Client: What surface of the target, an AlpA family phage regulatory protein from Gammaproteobacteria, does this nanobody cover?

The target sequence is: MPLSEALISISEMTKLVNRNRQTLWSWWNTGKFPSPILQNGKTLGWRESDYIEWLRRNQAQVSVERQVRKAC

The starting nanobody is: QVQLQESGGGLVQAGGSLRLSCAASGYALSEYANGWYRQAPGKEREFVAAILTDGDTNYADSVKGRFTISRDNAKNTVYLQMNSLKPEDTAVYYCAAVDSDDYWTYYWGQGTQVTVSS

Co-folded model of the target and the binder:
Amino acid sequence: MPLSEALISISEMTKLVNRNRQTLWSWWNTGKFPSPILQNGKTLGWRESDYIEWLRRNQAQVSVERQVRKAC
Amino acid sequence: QVQLQESGGGLVQAGGSLRLSCAASGYALSEYANGWYRQAPGKEREFVAAILTDGDTNYADSVKGRFTISRDNAKNTVYLQMNSLKPEDTAVYYCAAVDSDDYWTYYWGQGTQVTVSS
Repeated sequence: MPLSEALISISEMTKLVNRNRQTLWSWWNTGKFPSPILQNGKTLGWRESDYIEWLRRNQAQVSVERQVRKAC
Repeated sequence: QVQLQESGGGLVQAGGSLRLSCAASGYALSEYANGWYRQAPGKEREFVAAILTDGDTNYADSVKGRFTISRDNAKNTVYLQMNSLKPEDTAVYYCAAVDSDDYWTYYWGQGTQVTVSS
């Protein structure tokens, strides 16, 4: 992964998915959320593309469907 | 200083049970998520089970229904009850404490060997 690519931090991700850090941690440990990028044992964050793919595949799809319905 | 010490590993026949203990010092269990990880030779360390500060538990699919994580806050000790053991459960088991800061900083024990013979 190129060093110039910005990552979604844990703090940013908790806001995006509206869950606290422990819940997010348990989600990725149990396979319910994409694995973050690690460097030297530190969790740096997620690629935006991994988050968008997760959003399309999982329960966050309900929020997207609501937004599409309102636009109609 | 956060310190973790595992115990309870050993050799057991398939179908058997073991109980691992992790004595924690330098923090209270209510401050960190606690978990068990394992590493078989030539493989990456993998998640096994966790207990969150609120008491919620989570398990890897490969151990659900067979392993149970629990804790005793008064003794500052985390346990992993392992039942119906299989040879594929053979690994070094590590206790972990995870700070839920912006990096999910891990603190690890030294590990305890679990060997399941067929």

Consultant: It covers a helical face bearing the target's Arg21, Gln22 and Trp25, and a neighbouring strand around Thr43. Numbering runs sequentially along each chain, without an antibody scheme. Structures and outcomes alike are computer predictions, with nothing measured in a lab.

Client: The binder's Tyr106, in CDR3, lies against the target's Trp25 and hydrogen-bonds to it. With alanine in place of Tyr106, does binding go down?

Consultant: Yes, it is predicted to fall. No reliable pose emerges, so I can only infer that the starting design leans on that contact.

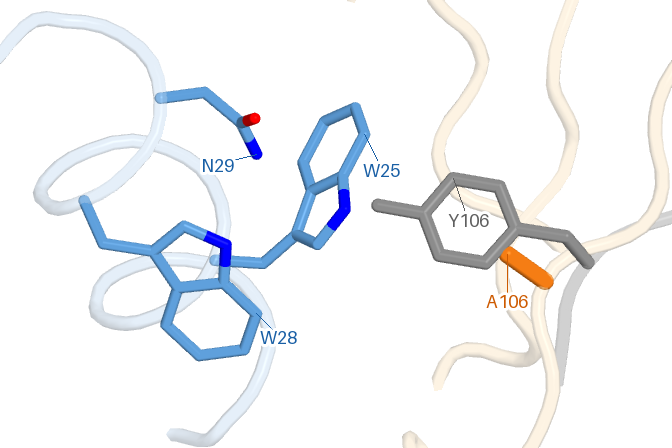
Alanine in place of Tyr106 near the target's Trp25, Trp28 and Asn29, with the old side chain gray, the new one orange and target residues blue. Dashes in these pictures mark polar contacts in a single prediction; a bond that most other predictions lack is treated as absent in the text.

Client: How does arginine in place of Tyr106, the same Trp25 partner, rank against the start?

Consultant: Below it, in the prediction. The pose is again uncertain, but length and hydrogen-bond donors alone seem not to replace tyrosine.

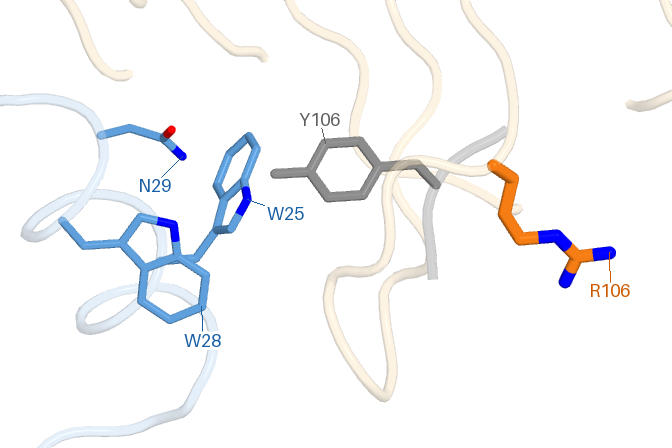
Arginine in place of Tyr106, with the target's Trp25, Trp28 and Asn29.

Client: Does asparagine in place of Tyr106, beside Trp25, hurt binding?

Consultant: Yes, it is expected to. With no dependable pose, contacts cannot say why. The starting design remains the incumbent, the best so far.

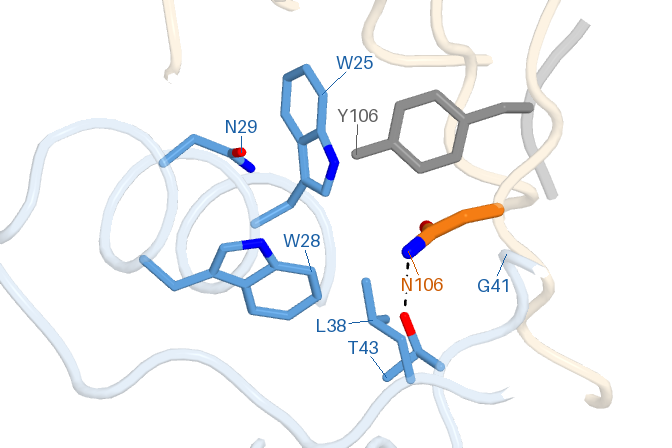
Asparagine in place of Tyr106, with target residues including Trp25, Leu38 and Gly41.

Client: Take phenylalanine in place of Ala33 together with tyrosine in place of Asp102. Ala33, in CDR1, touches the target's Trp25; Asp102, in CDR3, hydrogen-bonds to its Ser11 and forms a salt bridge with its Arg21. Does binding drop?

Consultant: No, predicted binding rises, and this design becomes the incumbent. Phe33 meets both Gln22 and Trp25, while Tyr102 trades the aspartate's contacts for a backbone hydrogen bond to Arg21. The binder's Asp54 now bonds to Gln22 and its Trp104 reaches Arg21, though its Thr53 stops packing against Gln22. Fuller coverage of the helix may help, but neither mutation can be credited alone.

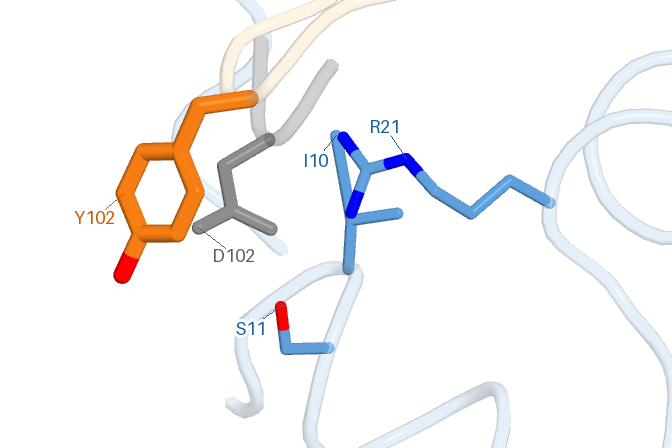
Tyrosine in place of Asp102, with the target's Ile10, Ser11 and Arg21.

Client: The binder's Asp54, in CDR2, has that hydrogen bond to Gln22. Where does histidine in place of Asp54 rank?

Consultant: Level with the incumbent in predicted binding, so Asp54 stays. Histidine keeps the bond and adds packing against Gln22, suggesting that a negative charge is unnecessary here.

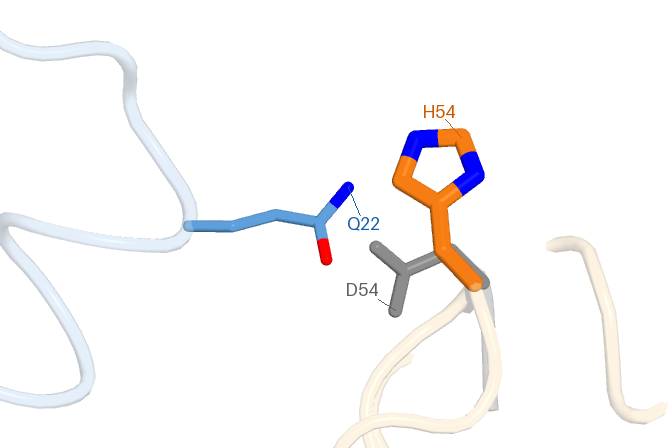
Histidine in place of Asp54, with the target's Gln22.

Client: Asn58, in CDR2, touches and hydrogen-bonds to the target's Ser26. Is glutamate in place of Asn58 harmful?

Consultant: No, computed binding is essentially unchanged, and Asn58 stays. Glutamate still rests against Ser26 without the hydrogen bond, which therefore probably contributes little.

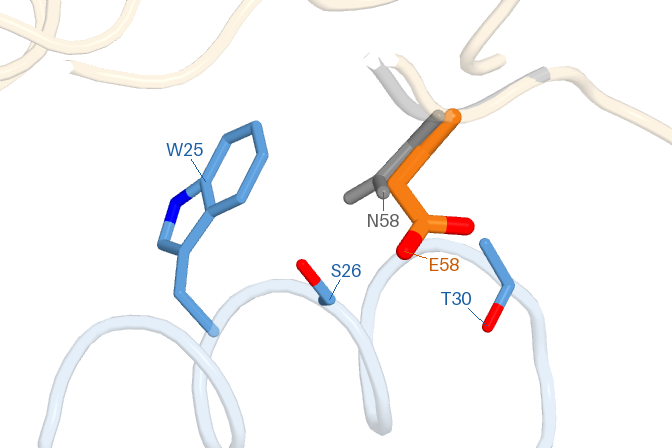
Glutamate in place of Asn58, with the target's Trp25, Ser26 and Thr30.

Client: Ser100, in CDR3, only grazes the target's Arg21. Does binding weaken with aspartate in place of Ser100?

Consultant: No, it is predicted to strengthen greatly, making this the incumbent. Asp100 forms a salt bridge with Arg21, while the binder's Tyr102 loses its backbone bond there. The likely gain is charge pairing: that arginine has lacked a salt bridge since Asp102 was replaced.

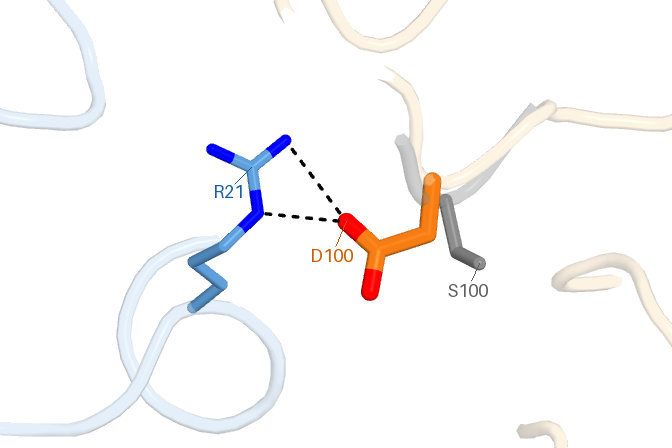
Aspartate in place of Ser100, with the target's Arg21.

Client: Trp104, in CDR3, sits among the target's Ile10, Arg21, Leu24, Trp25, Trp28, Thr43 and Trp46, with a backbone hydrogen bond to Thr43. How does lysine in place of Trp104 compare?

Consultant: It ranks far below the incumbent in the prediction, and no trustworthy pose remains. A slim, charged chain is presumably a poor substitute for a broad ring in this largely hydrophobic pocket.

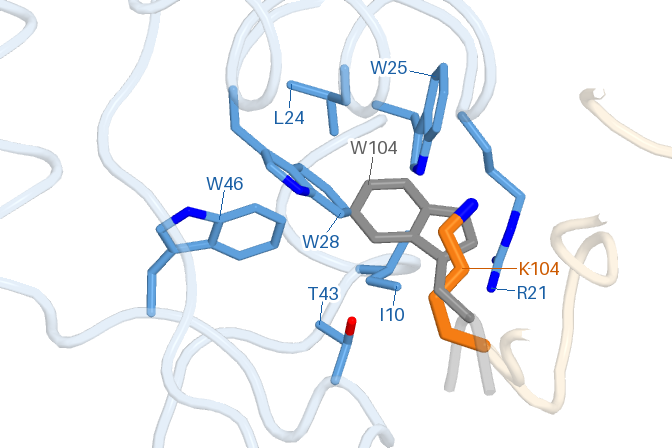
Lysine in place of Trp104, with target residues including Ile10, Leu24, Trp25, Trp28 and Trp46.

Client: Tyr106 now hydrogen-bonds to the target's Trp25, touches its Leu38 and Gly41, and pairs backbones with Gly41. Does glutamate in place of Tyr106 hurt?

Consultant: No, it is predicted to help, and this design takes over as incumbent. Glu106 keeps only the Gly41 contacts. The binder's Thr105 gains a hydrogen bond to the target's Lys42, while its Tyr103 and Trp104 each lose a backbone bond to Thr43. Perhaps the loop settles differently, or an acid suits the nearby lysine, though no salt bridge appears. The earlier replacements here were made in the starting design, so both background and side chain differ.

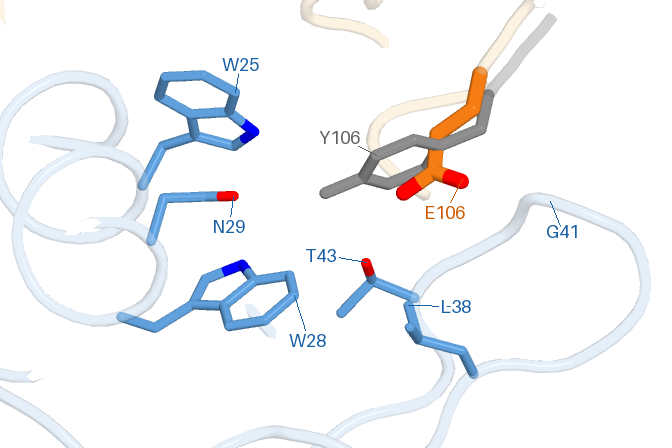
Glutamate in place of Tyr106, with target residues including Trp25, Leu38 and Gly41.

Client: Val98, in CDR3, rests on the target's Trp25. With methionine in place of Val98, does binding fall?

Consultant: Yes, steeply, according to the prediction. Methionine still touches Trp25, and the binder's Tyr103 regains a backbone bond to Thr43, so the contacts do not explain the loss. A compact, branched side chain may simply fit better.

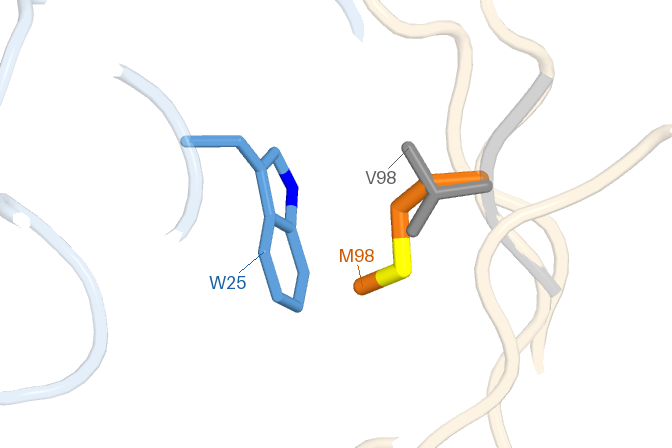
Methionine in place of Val98, with the target's Trp25.

Client: Phe33 covers the target's Gln22 and Trp25. How does valine in place of Phe33 rank?

Consultant: Far below the incumbent in modelled binding. Valine touches both residues, and the binder's Thr53 gains packing and a backbone bond with Gln22, but the bonds from Asp54 to Gln22 and Thr105 to Lys42 disappear. The larger ring probably supports the surrounding interface better.

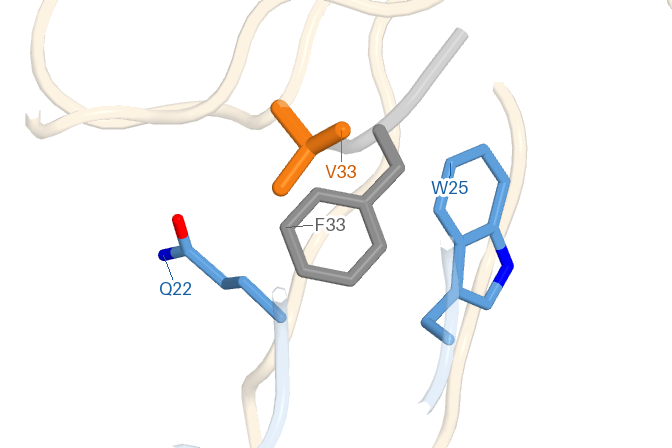
Valine in place of Phe33, with the target's Gln22 and Trp25.

Client: Trp104 still fills the target's pocket between Ile10, Leu24 and the tryptophans. Does tyrosine in place of Trp104 damage binding?

Consultant: Yes, the predicted damage is large. Tyrosine keeps Ile10, Arg21, Trp25 and Trp28 but loses Leu24, Thr43 and Trp46. New hydrogen bonds to the backbones of Arg21 and Gln22, and one from the binder's Tyr103 backbone to Thr43, do not compensate. Together with lysine, this suggests the pocket needs tryptophan's full double ring.

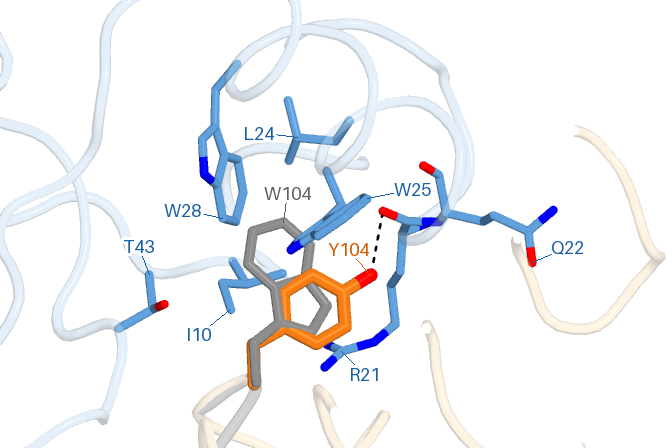
Tyrosine in place of Trp104, with target residues including Ile10, Arg21, Gln22, Leu24 and Trp25.

Client: Leu52, in CDR2, lies against the target's Gln22 and Trp25. Does binding decline with serine in place of Leu52?

Consultant: Yes, a sharp decline is predicted. Serine leaves Trp25 and scarcely reaches Gln22. The binder's Asp54 also loses its bond to Gln22, and its Asn58 loses contact with the target's Thr30. Leucine's nonpolar bulk likely seats this loop on the helix.

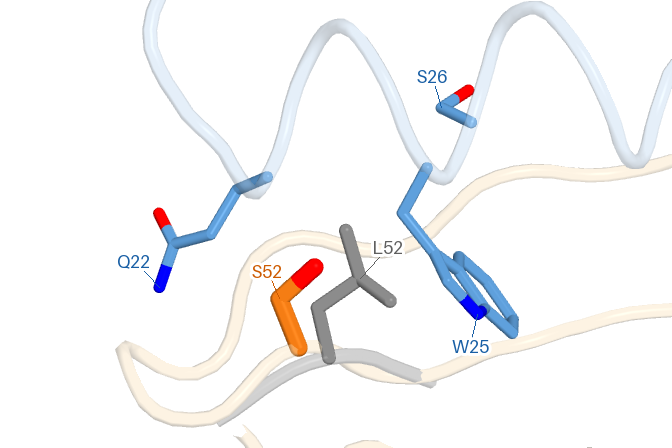
Serine in place of Leu52, with the target's Gln22, Trp25 and Ser26.

Client: Asp56, in CDR2, just brushes the target's Gln22. Where does threonine in place of Asp56 stand?

Consultant: Level with the incumbent, as computed, so Asp56 stays. Threonine's contact is equally faint; the position is probably too peripheral to matter much.

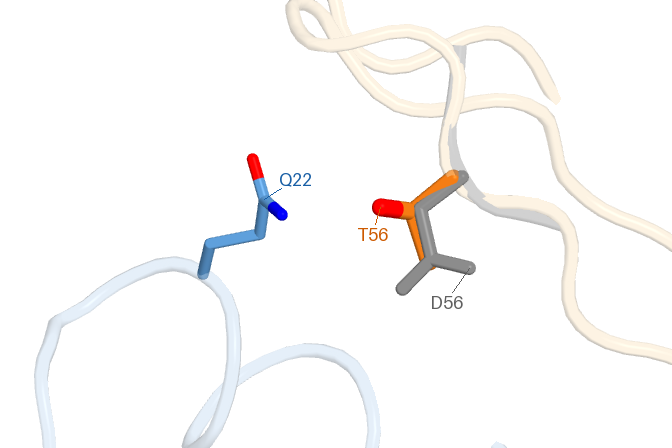
Threonine in place of Asp56, with the target's Gln22.

Client: Thr105, in CDR3, hydrogen-bonds to the target's Lys42. Does alanine in place of Thr105 cost anything?

Consultant: Yes, a great deal of predicted binding, and the pose becomes unreliable. Alanine lacks the hydroxyl and the branching, so losing either the bond or support for the loop's shape could be responsible.

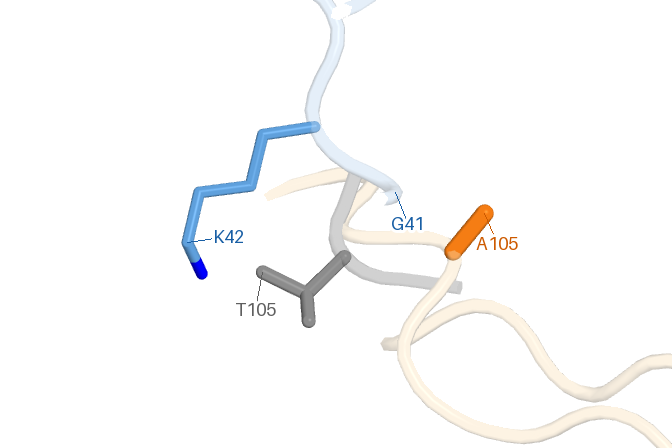
Alanine in place of Thr105, laid onto the incumbent's pose, with the target's Gly41 and Lys42.

Client: Tyr103, in CDR3, touches the target's Lys42 and Leu44 and pairs backbones with its Thr43. With histidine in place of Tyr103, does binding go down?

Consultant: No, it is expected to hold level, and Tyr103 stays. Histidine gives up Leu44 but keeps Lys42 and the pairing, adding a hydrogen bond to Thr43's backbone. A smaller ring seems sufficient.

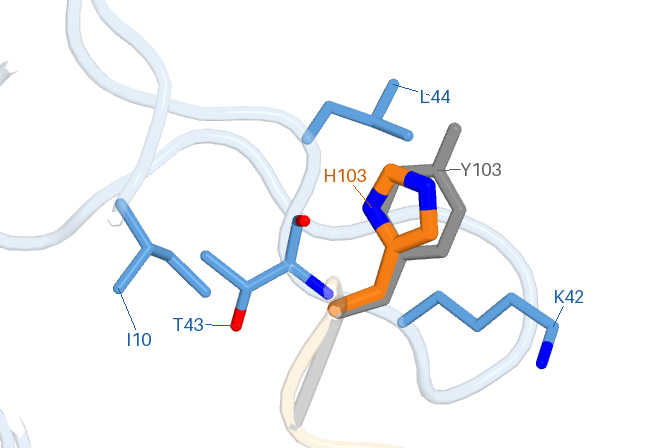
Histidine in place of Tyr103, with the target's Ile10, Lys42, Thr43 and Leu44.

Client: Consider serine in place of Tyr103 together with histidine in place of Glu106. Tyr103 has those strand contacts, and Glu106 touches and pairs backbones with the target's Gly41. How does this design rank?

Consultant: Far below the incumbent in the prediction. Ser103 keeps the Thr43 pairing and adds a backbone bond there, but leaves Lys42 and Leu44. His106 trades Gly41 for the target's Trp28, and the binder's Thr105 loses its bond to Lys42. The hold on the strand probably loosens, though the two mutations' effects cannot be separated.

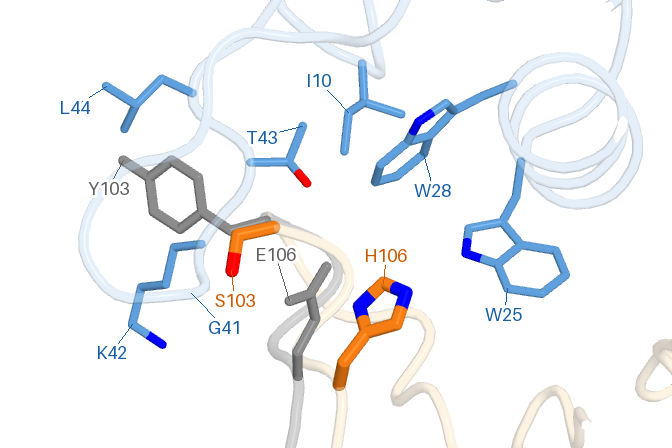
Serine in place of Tyr103 and histidine in place of Glu106, with target residues including Trp28, Gly41, Lys42, Thr43 and Leu44.

Client: Asn58 hydrogen-bonds to the target's Ser26 and touches its Thr30. Does threonine in place of Asn58 hurt?

Consultant: No, predicted binding is about the same, so Asn58 stays. Threonine only skims both residues. Like glutamate, it suggests these contacts are dispensable.

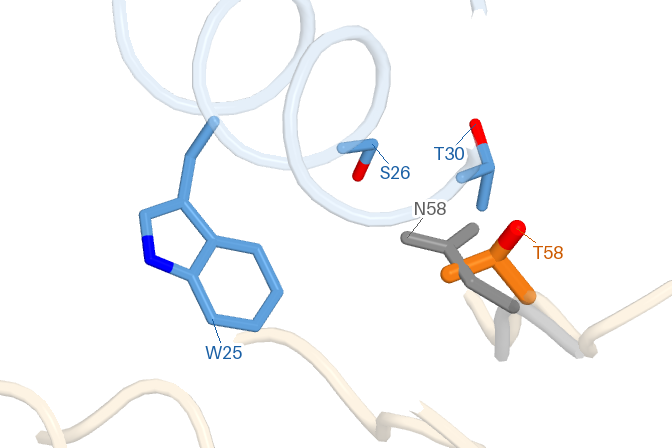
Threonine in place of Asn58, with the target's Trp25, Ser26 and Thr30.

Client: Which design is best overall?

Consultant: The one with phenylalanine in place of Ala33, aspartate in place of Ser100, tyrosine in place of Asp102 and glutamate in place of Tyr106. It is predicted to bind far better than the start, with a confidently modelled interface.

Its sequence is: QVQLQESGGGLVQAGGSLRLSCAASGYALSEYFNGWYRQAPGKEREFVAAILTDGDTNYADSVKGRFTISRDNAKNTVYLQMNSLKPEDTAVYYCAAVDDDYYWTEYWGQGTQVTVSS

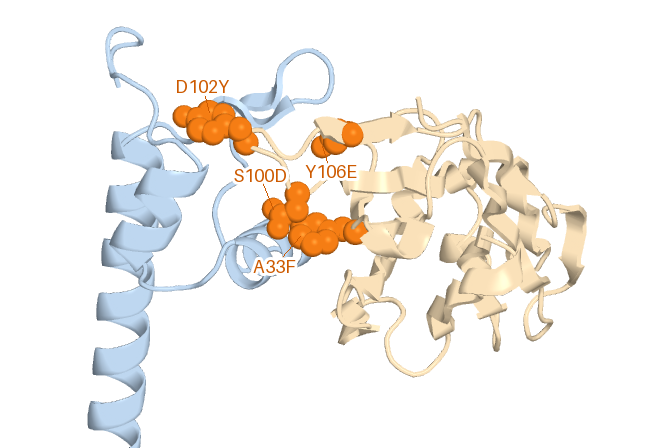
The whole final complex, with the target pale blue, the binder pale orange and side chains that differ from the start as orange spheres.

Client: What does this target want from a binder?

Consultant: The predictions favor tryptophan at binder position 104, filling the target's hydrophobic pocket, and well-fitted nonpolar side chains around the target's Trp25: an aromatic ring at binder position 33, leucine at 52 and compact valine at 98. They favor the binder's Asp100 opposite the target's Arg21. Along the target's Gly41 to Leu44, they favor backbone pairing, with tyrosine or histidine at binder position 103, threonine at 105 and, in this background, glutamate at 106.

Binder positions 54, 56 and 58 tolerate the replacements tried. The predictions argue against shrinking 33, 52, 104 or 105, lengthening 98, or trading pocket filling for extra hydrogen bonds.